Scientist: The target is a DUF1844 domain-containing protein from unclassified Deltaproteobacteria.

Target sequence: MGKGPPSLGAPRFLDLVHSLQMGAMVGLGMIQGPGGKRPPVDLPGAKDAIDLLGVLQEKTKGNLTKEEEDVLREGLYHLRMGYMALMNAPPAGHEKGGNQR

Starting minibinder sequence: MKFFTLSKEELKFFDEVFDELSDKFEKQLKAILKQLNMNNKEEKRNFFRHVYNHFQRLARRILEALLEKYKDSGLKEAYKELKKFLKFFFRFPN

The predicted pose of the binder on its target:
């Protein structure tokens, strides 16, 4: 019965998760930084945030509410996809010769 | 180009803003870490330091971008925006 401790669902845990997720999104250029300006993309910084979120996911296994687990899992999935898209996005790789069919 | 190199004044300003917020952030992070399945104190300390350093690096990069945007308005505007961002970022809603 109920070893999933809802107490880890306290606002402070999800606030840390959201802060790391937002930091990754800023690093990926997915959201504007303060002042309405996007900082330059920082893939190493974004990866670092994603890795830290992964550690949080591992270290909270079995201790989150379903909602908390879903937020963390879906955020990581979204960020990893965004990271991969930038790592694998050579649409401008032929920007100079980019006339294809 | 000096964009990615902060001046002494800019670093002092960054340190003041970051120090103001870091004490509260440290307390909150420690409280969160007590709830995690981390097996030893050294692991907790390494994770804490990693998270702290991550946000400090992010904040510096944001300040650099703000200084570029506000280069005609000066440090005060960049300071206000950085502080808002860090409060939002480190200010857990309570």
């Amino acid at each position: 019965m109920g070893k999933g401790p809802p107490s880890l669902g306290a606002p402070r845990f999800l606030d840390l998760v959201h802060s790391l997720q937002m930091g990754a999104m800023v690093g990926l250029g997915m959201i504007q930084g303060p002042g309405g300006k996007r900082p330059p993309v920082d893939l190493p910084g974004a990866k670092d945030a994603i890795d830290l979120l992964g550690v949080l996911q591992e270290k909270t296994k079995g201790n989150l509410t379903k909602e908390e687990e879903d937020v963390l899992r879906e955020g990581l999935y979204h960020l990893r996809m965004g990271y991969m898209a930038l790592m694998n996005a050579p649409p401008a790789g032929h920007e100079k010769g980019g006339n294809q069919r | 180009m000096k964009f990615f190199t902060l001046s002494k004044e800019e670093l002092k300003f960054f340190d003041e803003v970051f120090d103001e917020l870091s004490d509260k952030f440290e307390k909150q992070l420690k409280a969160i870490l007590k709830q995690l399945n981390m097996n030893n104190k050294e692991e907790k300390r390494n994770f804490f330091r990693h998270v702290y350093n991550h946000f400090q690096r992010l904040a510096r990069r944001i300040l650099e971008a703000l200084l570029e945007k506000y280069k005609d308005s000066g440090l005060k505007e960049a300071y206000k925006e950085l502080k808002k961002f860090l409060k939002f970022f480190f200010r857990f809603p309570n």

Colleague: All the structures and outcomes here are a structural model's predictions, plausible but not verified by measurement.

Scientist: Does editing the binder with H54T/R61F weaken predicted binding?

Colleague: Yes, severely. On the starting binder's second helix, H54 hydrogen-bonds to target D48 and lies against A49 and L52, while binder R61 forms a salt bridge with target D42 and bonds to the P40 backbone. The mutant cannot be placed reliably on the target. Losing those polar partners is a likely cause, and the starting design remains the current lead.

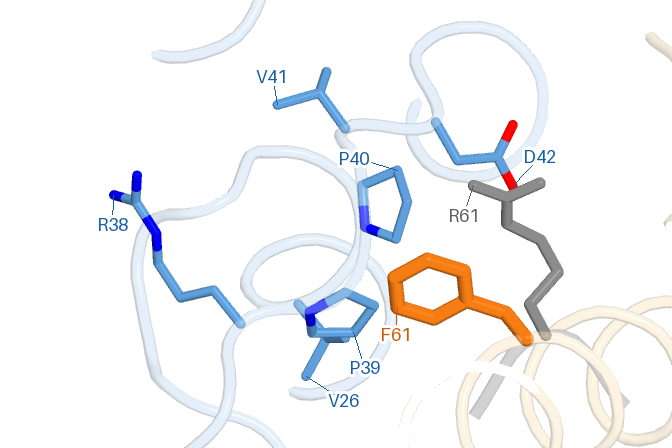
R61F laid onto the earlier pose, with the old side chain gray, the new one orange and target residues, including P40 and D42, blue. In every panel, a dashed line is a polar contact in that particular model; a bond that most other predictions lack is treated as absent in the text.

Scientist: Is the N94Y mutant predicted to outperform the current lead?

Colleague: No, they are on par, so the edit is left out. This is the binder's last residue, and neither asparagine nor tyrosine makes lasting contact with the target.

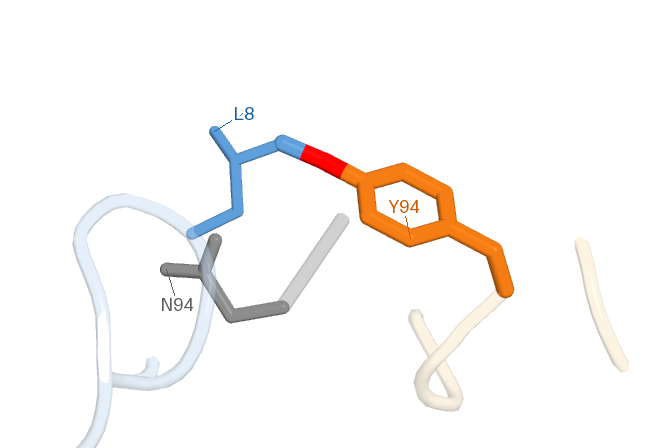
N94Y near target L8, with the old binder laid onto the new pose.

Scientist: Which way does computed affinity move with E43W/H54N/R61E?

Colleague: Sharply downward. The edits replace the binder's partners for target K59, D48 and D42, and no dependable binding arrangement emerges. Tryptophan cannot keep the salt bridge to K59, and glutamate would probably repel D42, but the damage cannot be assigned to one edit.

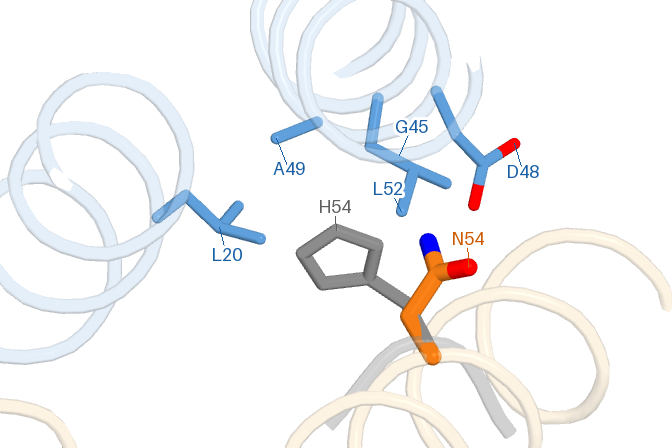
H54N laid onto the earlier pose, beside target D48, A49 and L52.

Scientist: Does E43M/E81V weaken modelled binding?

Colleague: Yes, it does. Binder M43 still rests against target K59, but lacks the charge for the salt bridge E43 makes. On the binder's third helix, V81 settles against target P34, which E81 only grazes. That packing, along with new contacts to target P11, apparently fails to make up for the lost charges.

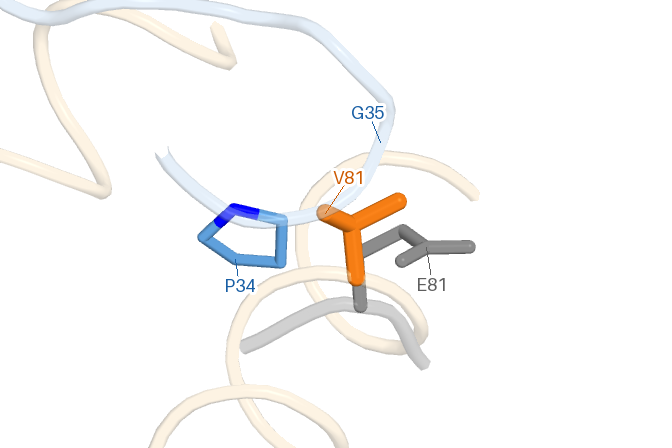
E81V beside target P34 and G35.

Scientist: Should we expect N37A/H54Q/F55L to bind better than the current lead?

Colleague: No, far worse. In the current lead, loop residue N37 hydrogen-bonds to target K59 and N63, binder H54 engages target D48, and binder F55 covers target S19 and L20. The mutant's position is too uncertain to show what the replacements do.

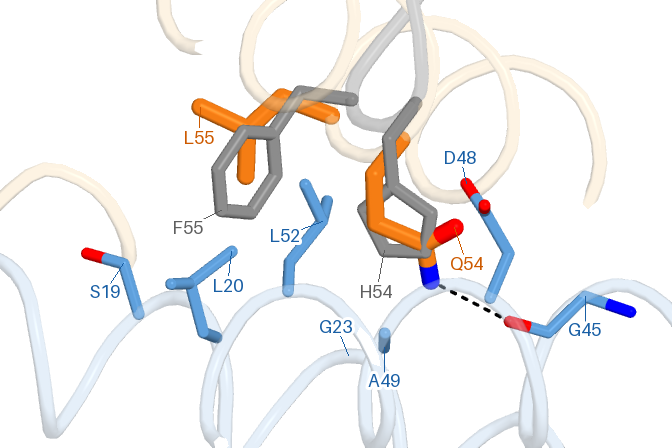
H54Q/F55L with target S19, L20, D48 and L52.

Scientist: Where does predicted affinity go with F92I?

Colleague: Upward, and this mutant becomes the current lead. Position 92 lies in the binder's tail, where neither phenylalanine nor isoleucine touches the target consistently, so the contacts do not explain the gain.

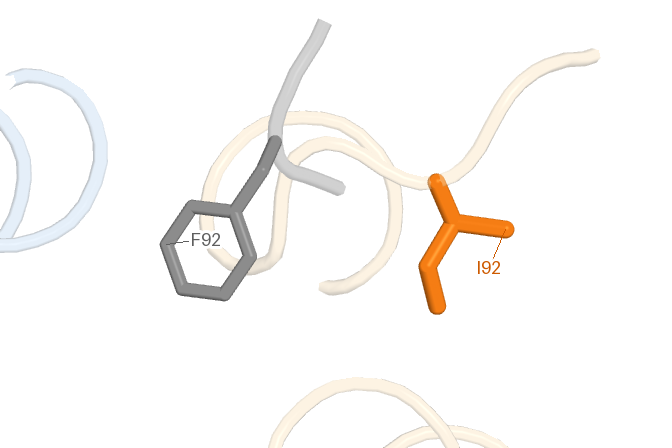
F92I, with the old binder laid onto the new pose and no target residue near enough to draw.

Scientist: Does adding F55Y/L66Y/F89H weaken predicted binding?

Colleague: Yes, greatly. Binder Y55 adds a hydrogen bond to target S19 and contact with L16, and binder Y66 stays against target P34. However, binder H89 keeps only target M22, losing the packing on S19 and G23 and the backbone hydrogen bond to S19. All the replacements are more polar, which may be costly on these largely nonpolar surfaces.

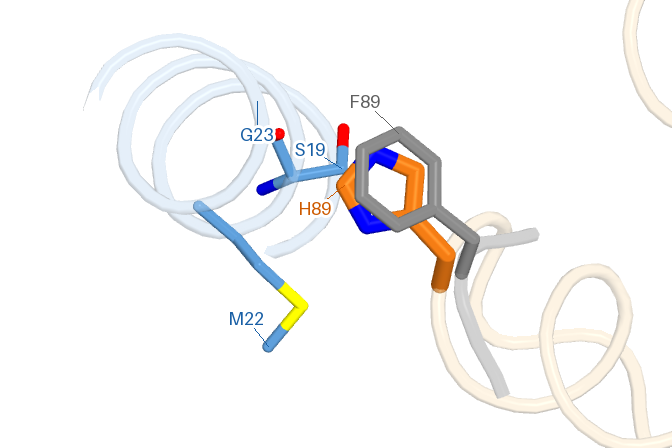
F89H with target S19, M22 and G23.

Scientist: Is it fair to expect R57K/L58A/I62V to outperform the current lead?

Colleague: No, it falls far short in the prediction. Binder R57 loses its salt bridge to target D42, binder I62 its packing against target P34, and binder L58 its faint touch on target G23. Each replacement is shorter, so this stretch of the second helix may simply no longer reach the target.

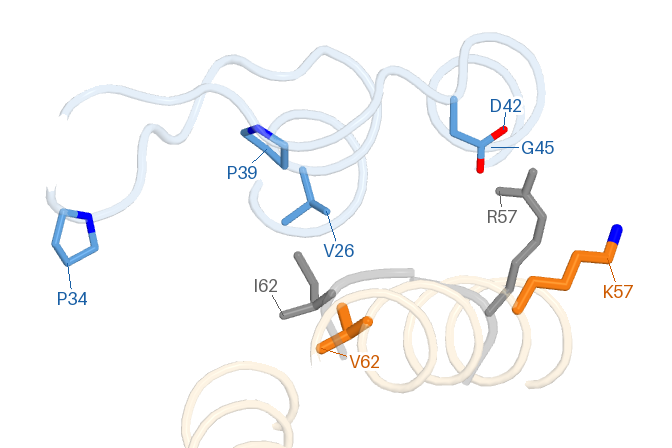
I62V and R57K with target P34, P39 and D42.

Scientist: In which direction does R61Q alone move computed affinity?

Colleague: Downward. Binder Q61 still touches target D42 and hydrogen-bonds to it, but the salt bridge and the bond to the target's P40 backbone are gone. This isolated edit suggests that a neutral hydrogen bond cannot replace arginine's charge and reach.

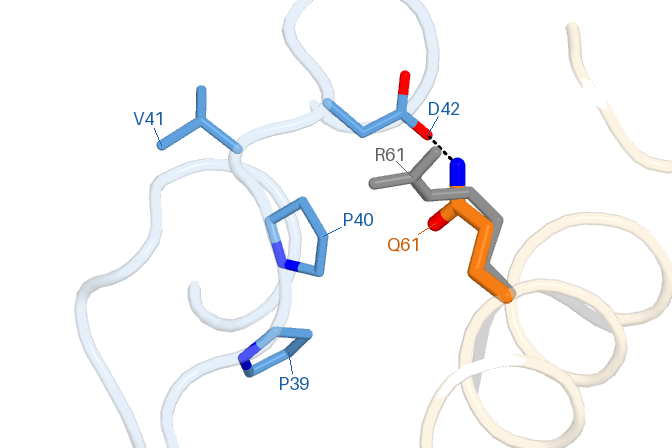
R61Q beside target P40 and D42.

Scientist: Is H54I/R61H/F88V expected to weaken binding?

Colleague: Yes, by a wide margin. Binder I54 still touches target D48 and A49, but cannot hydrogen-bond through its side chain and loses target L52. Binder H61 meets target P39 in place of D42 and P40, and binder V88 loses phenylalanine's hold on target M22. Backbone hydrogen bonds elsewhere also disappear, so the harm may be widely spread.

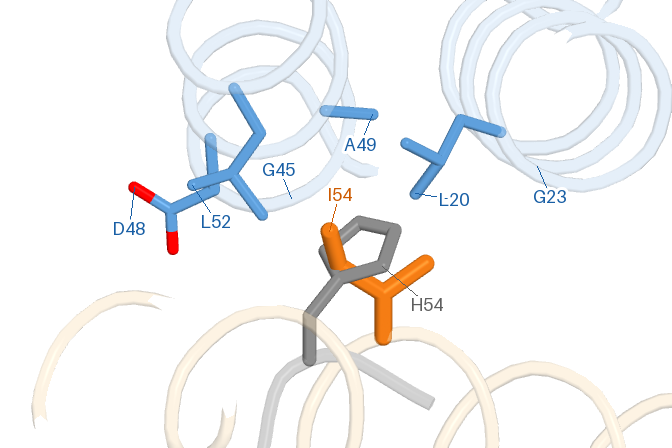
H54I with target D48, A49 and L52.

Scientist: Does R61K/F88R beat the current lead in modelled binding?

Colleague: No, it underperforms. Binder K61 stays positive and touches target D42, yet makes neither the salt bridge nor the bond to target P40. Binder R88 gives up the packing on target M22. Charge alone seems insufficient at 61, though either edit could account for the decline.

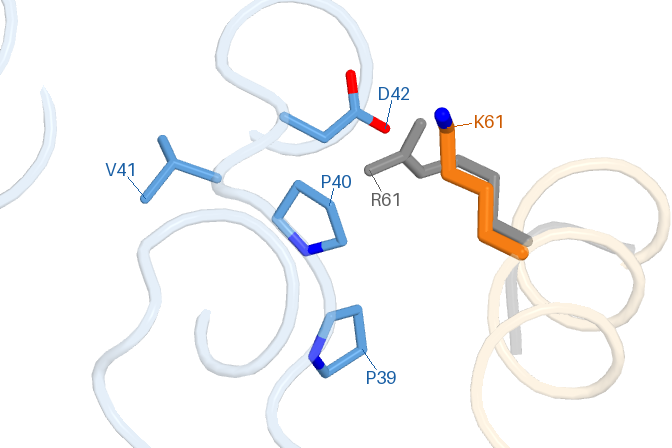
R61K near target P39, P40, V41 and D42.

Scientist: Which way does V51I shift predicted affinity?

Colleague: It stays about level, and the current lead is unchanged. On the binder's second helix, I51 keeps valine's contact with target L52 and also reaches L16. There seems to be room for the extra carbon, without a clear reward.

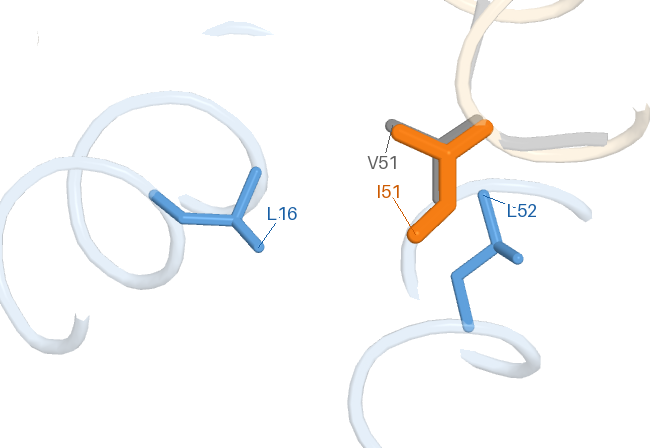
V51I with target L16 and L52.

Scientist: Does R57K/R91E weaken computed binding?

Colleague: Yes, markedly. Lysine at binder position 57 again fails to keep the salt bridge with target D42. In the current lead, tail residue R91 pairs with target D15, whereas E91 loses that contact and carries the same charge as the aspartate. Both losses plausibly contribute.

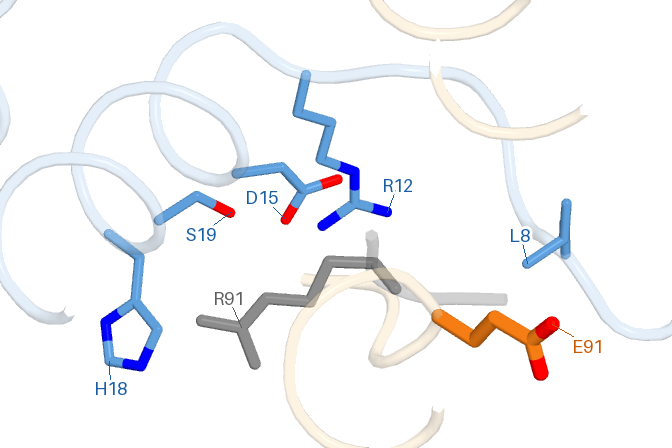
R91E with target R12, D15 and H18.

Scientist: Is K69Q/F89I predicted to outperform the current lead?

Colleague: Yes, and both edits are carried forward with F92I. Binder Q69 keeps the hydrogen bond to the target's G35 backbone and adds contact with K37, perhaps easier without lysine's positive charge. Binder I89 covers less than phenylalanine but retains target M22 and the backbone bond to S19, which histidine loses. Elsewhere, binder I62, E81 and F85 gain contacts with target P39, G35 and V26 respectively, while binder N37 loses its backbone bond to target K59. Neither edit can take sole credit.

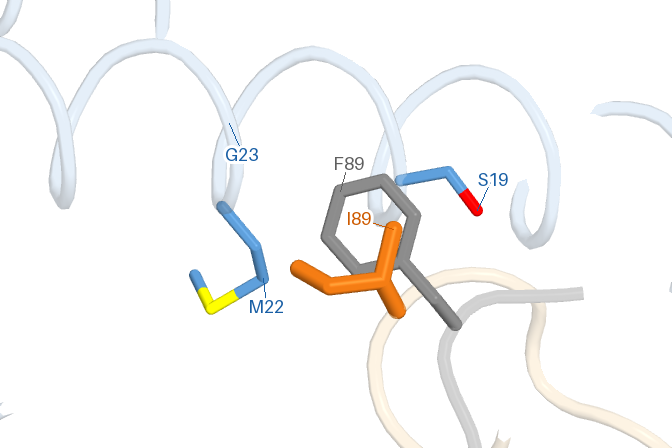
F89I beside target S19, M22 and G23.

Scientist: What happens to modelled affinity with I32V?

Colleague: It hardly moves, and the edit is not kept. On the binder's first helix, valine meets target R12, F13 and L16 just as isoleucine does. Binder R91 loses a hydrogen bond to target H18 at no evident cost.

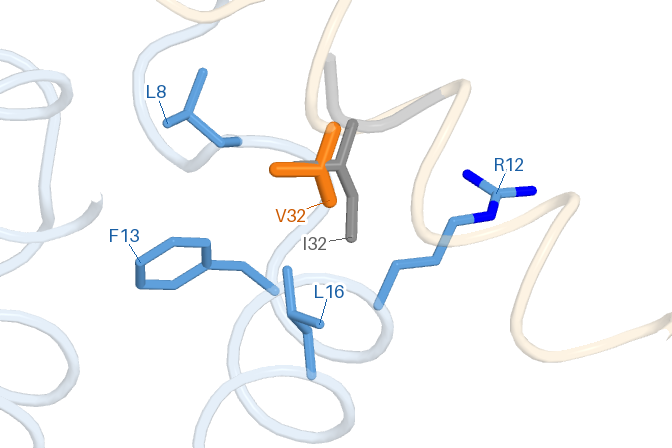
I32V with target R12, F13 and L16.

Scientist: Does V51I/R61Q/R91P weaken predicted binding?

Colleague: Yes, substantially. Binder Q61 trades the salt bridge with target D42 for a hydrogen bond. Binder P91 still touches target D15, but loses the salt bridge there and its contact with H18. Since V51I alone is neutral and R61Q alone is harmful in an earlier lead, the lost arginines are the likelier cause.

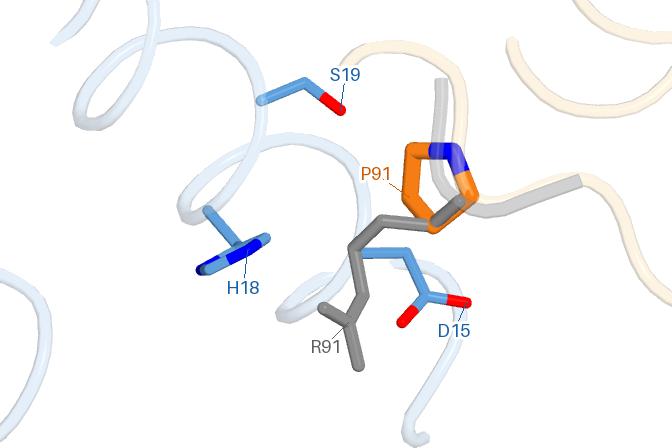
R91P near target D15, H18 and S19.

Scientist: Would I32V/A65F be expected to bind better than the current lead?

Colleague: No, about equally, so neither edit stays. Binder A65 only brushes target P40, whereas F65 spreads along the target loop from K37 to P40. Meanwhile, binder I62 and F85 lose target P34, binder E81 loses its bond to target G35, and binder V32 loses target R12. The gains and losses may cancel.

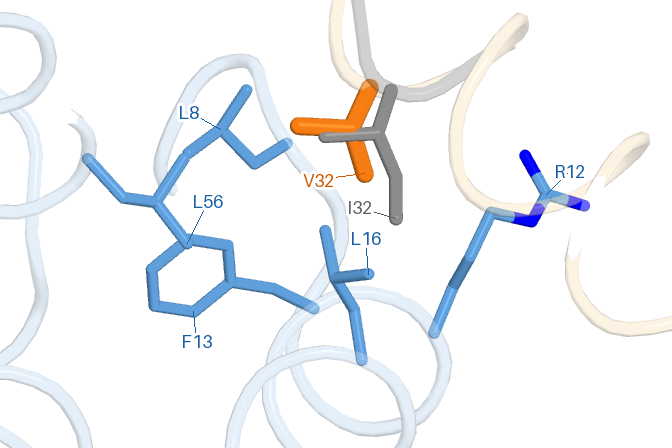
I32V with target R12, F13, L16 and L56.

Scientist: Which direction does computed affinity take with S7T/Q28N/V51I?

Colleague: Upward, making this the current lead. On the binder's first helix, Q28 has no stable contact, while N28 lies against target R12 and hydrogen-bonds to its backbone. Binder position 7 stays off the interface, binder I51 keeps target L52, and binder L58 now rests on target G23. The new hydrogen bond is a plausible explanation, but no mutant isolates Q28N.

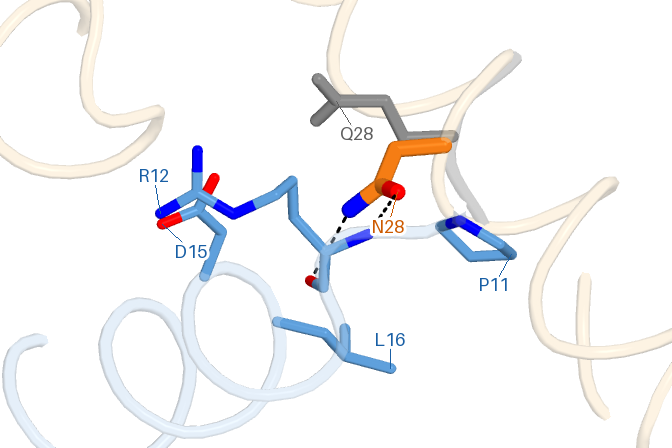
Q28N with target P11, R12, D15 and L16.

Scientist: Which design is best overall?

Colleague: That last mutant, which carries S7T/Q28N/V51I/K69Q/F89I/F92I. It is predicted to bind far better than the start, with a confidently modelled interface.

Final sequence: MKFFTLTKEELKFFDEVFDELSDKFEKNLKAILKQLNMNNKEEKRNFFRHIYNHFQRLARRILEALLEQYKDSGLKEAYKELKKFLKFIFRIPN

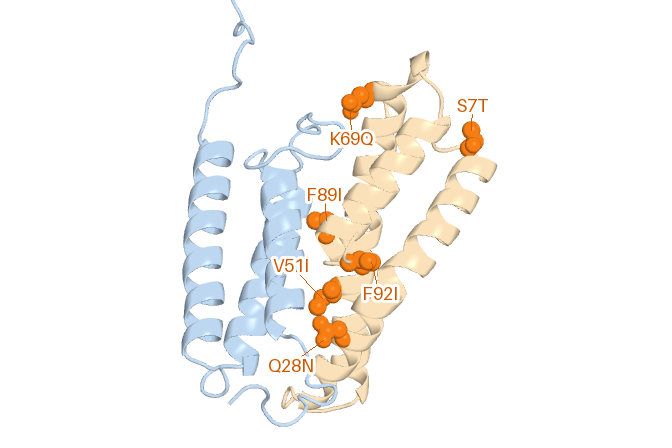
The whole final complex, with the target pale blue, the binder pale orange and side chains that differ from the start as orange spheres.

Scientist: What does this target want from a binder?

Colleague: The predictions favor arginines facing its aspartates: binder R57 and R61 at target D42, and binder R91 at target D15. The evidence is cleanest for R61, the only one edited alone. They also favor keeping binder H54 at target D48 and the acidic binder E43 at target K59, though those positions change only alongside others.

Nonpolar side chains carry much of the remaining interface. Binder F25, L29 and I32 gather around target L16, binder F47 and I51 around target L52, and binder F55 against target S19 and L20. Binder F88 and I89 cover target M22, while binder I62, L66 and F85 surround target P34. Valine and isoleucine serve about equally at binder positions 32 and 51. Neutral amides at binder positions 28 and 69, bonding to the target's backbone, accompany gains in predicted binding.

The predictions disfavor reversing or removing the paired charges, swapping those arginines for lysine, and shrinking or adding polarity to several packing residues at once. Extra contact alone, as with binder F65, is no assurance of better predicted binding.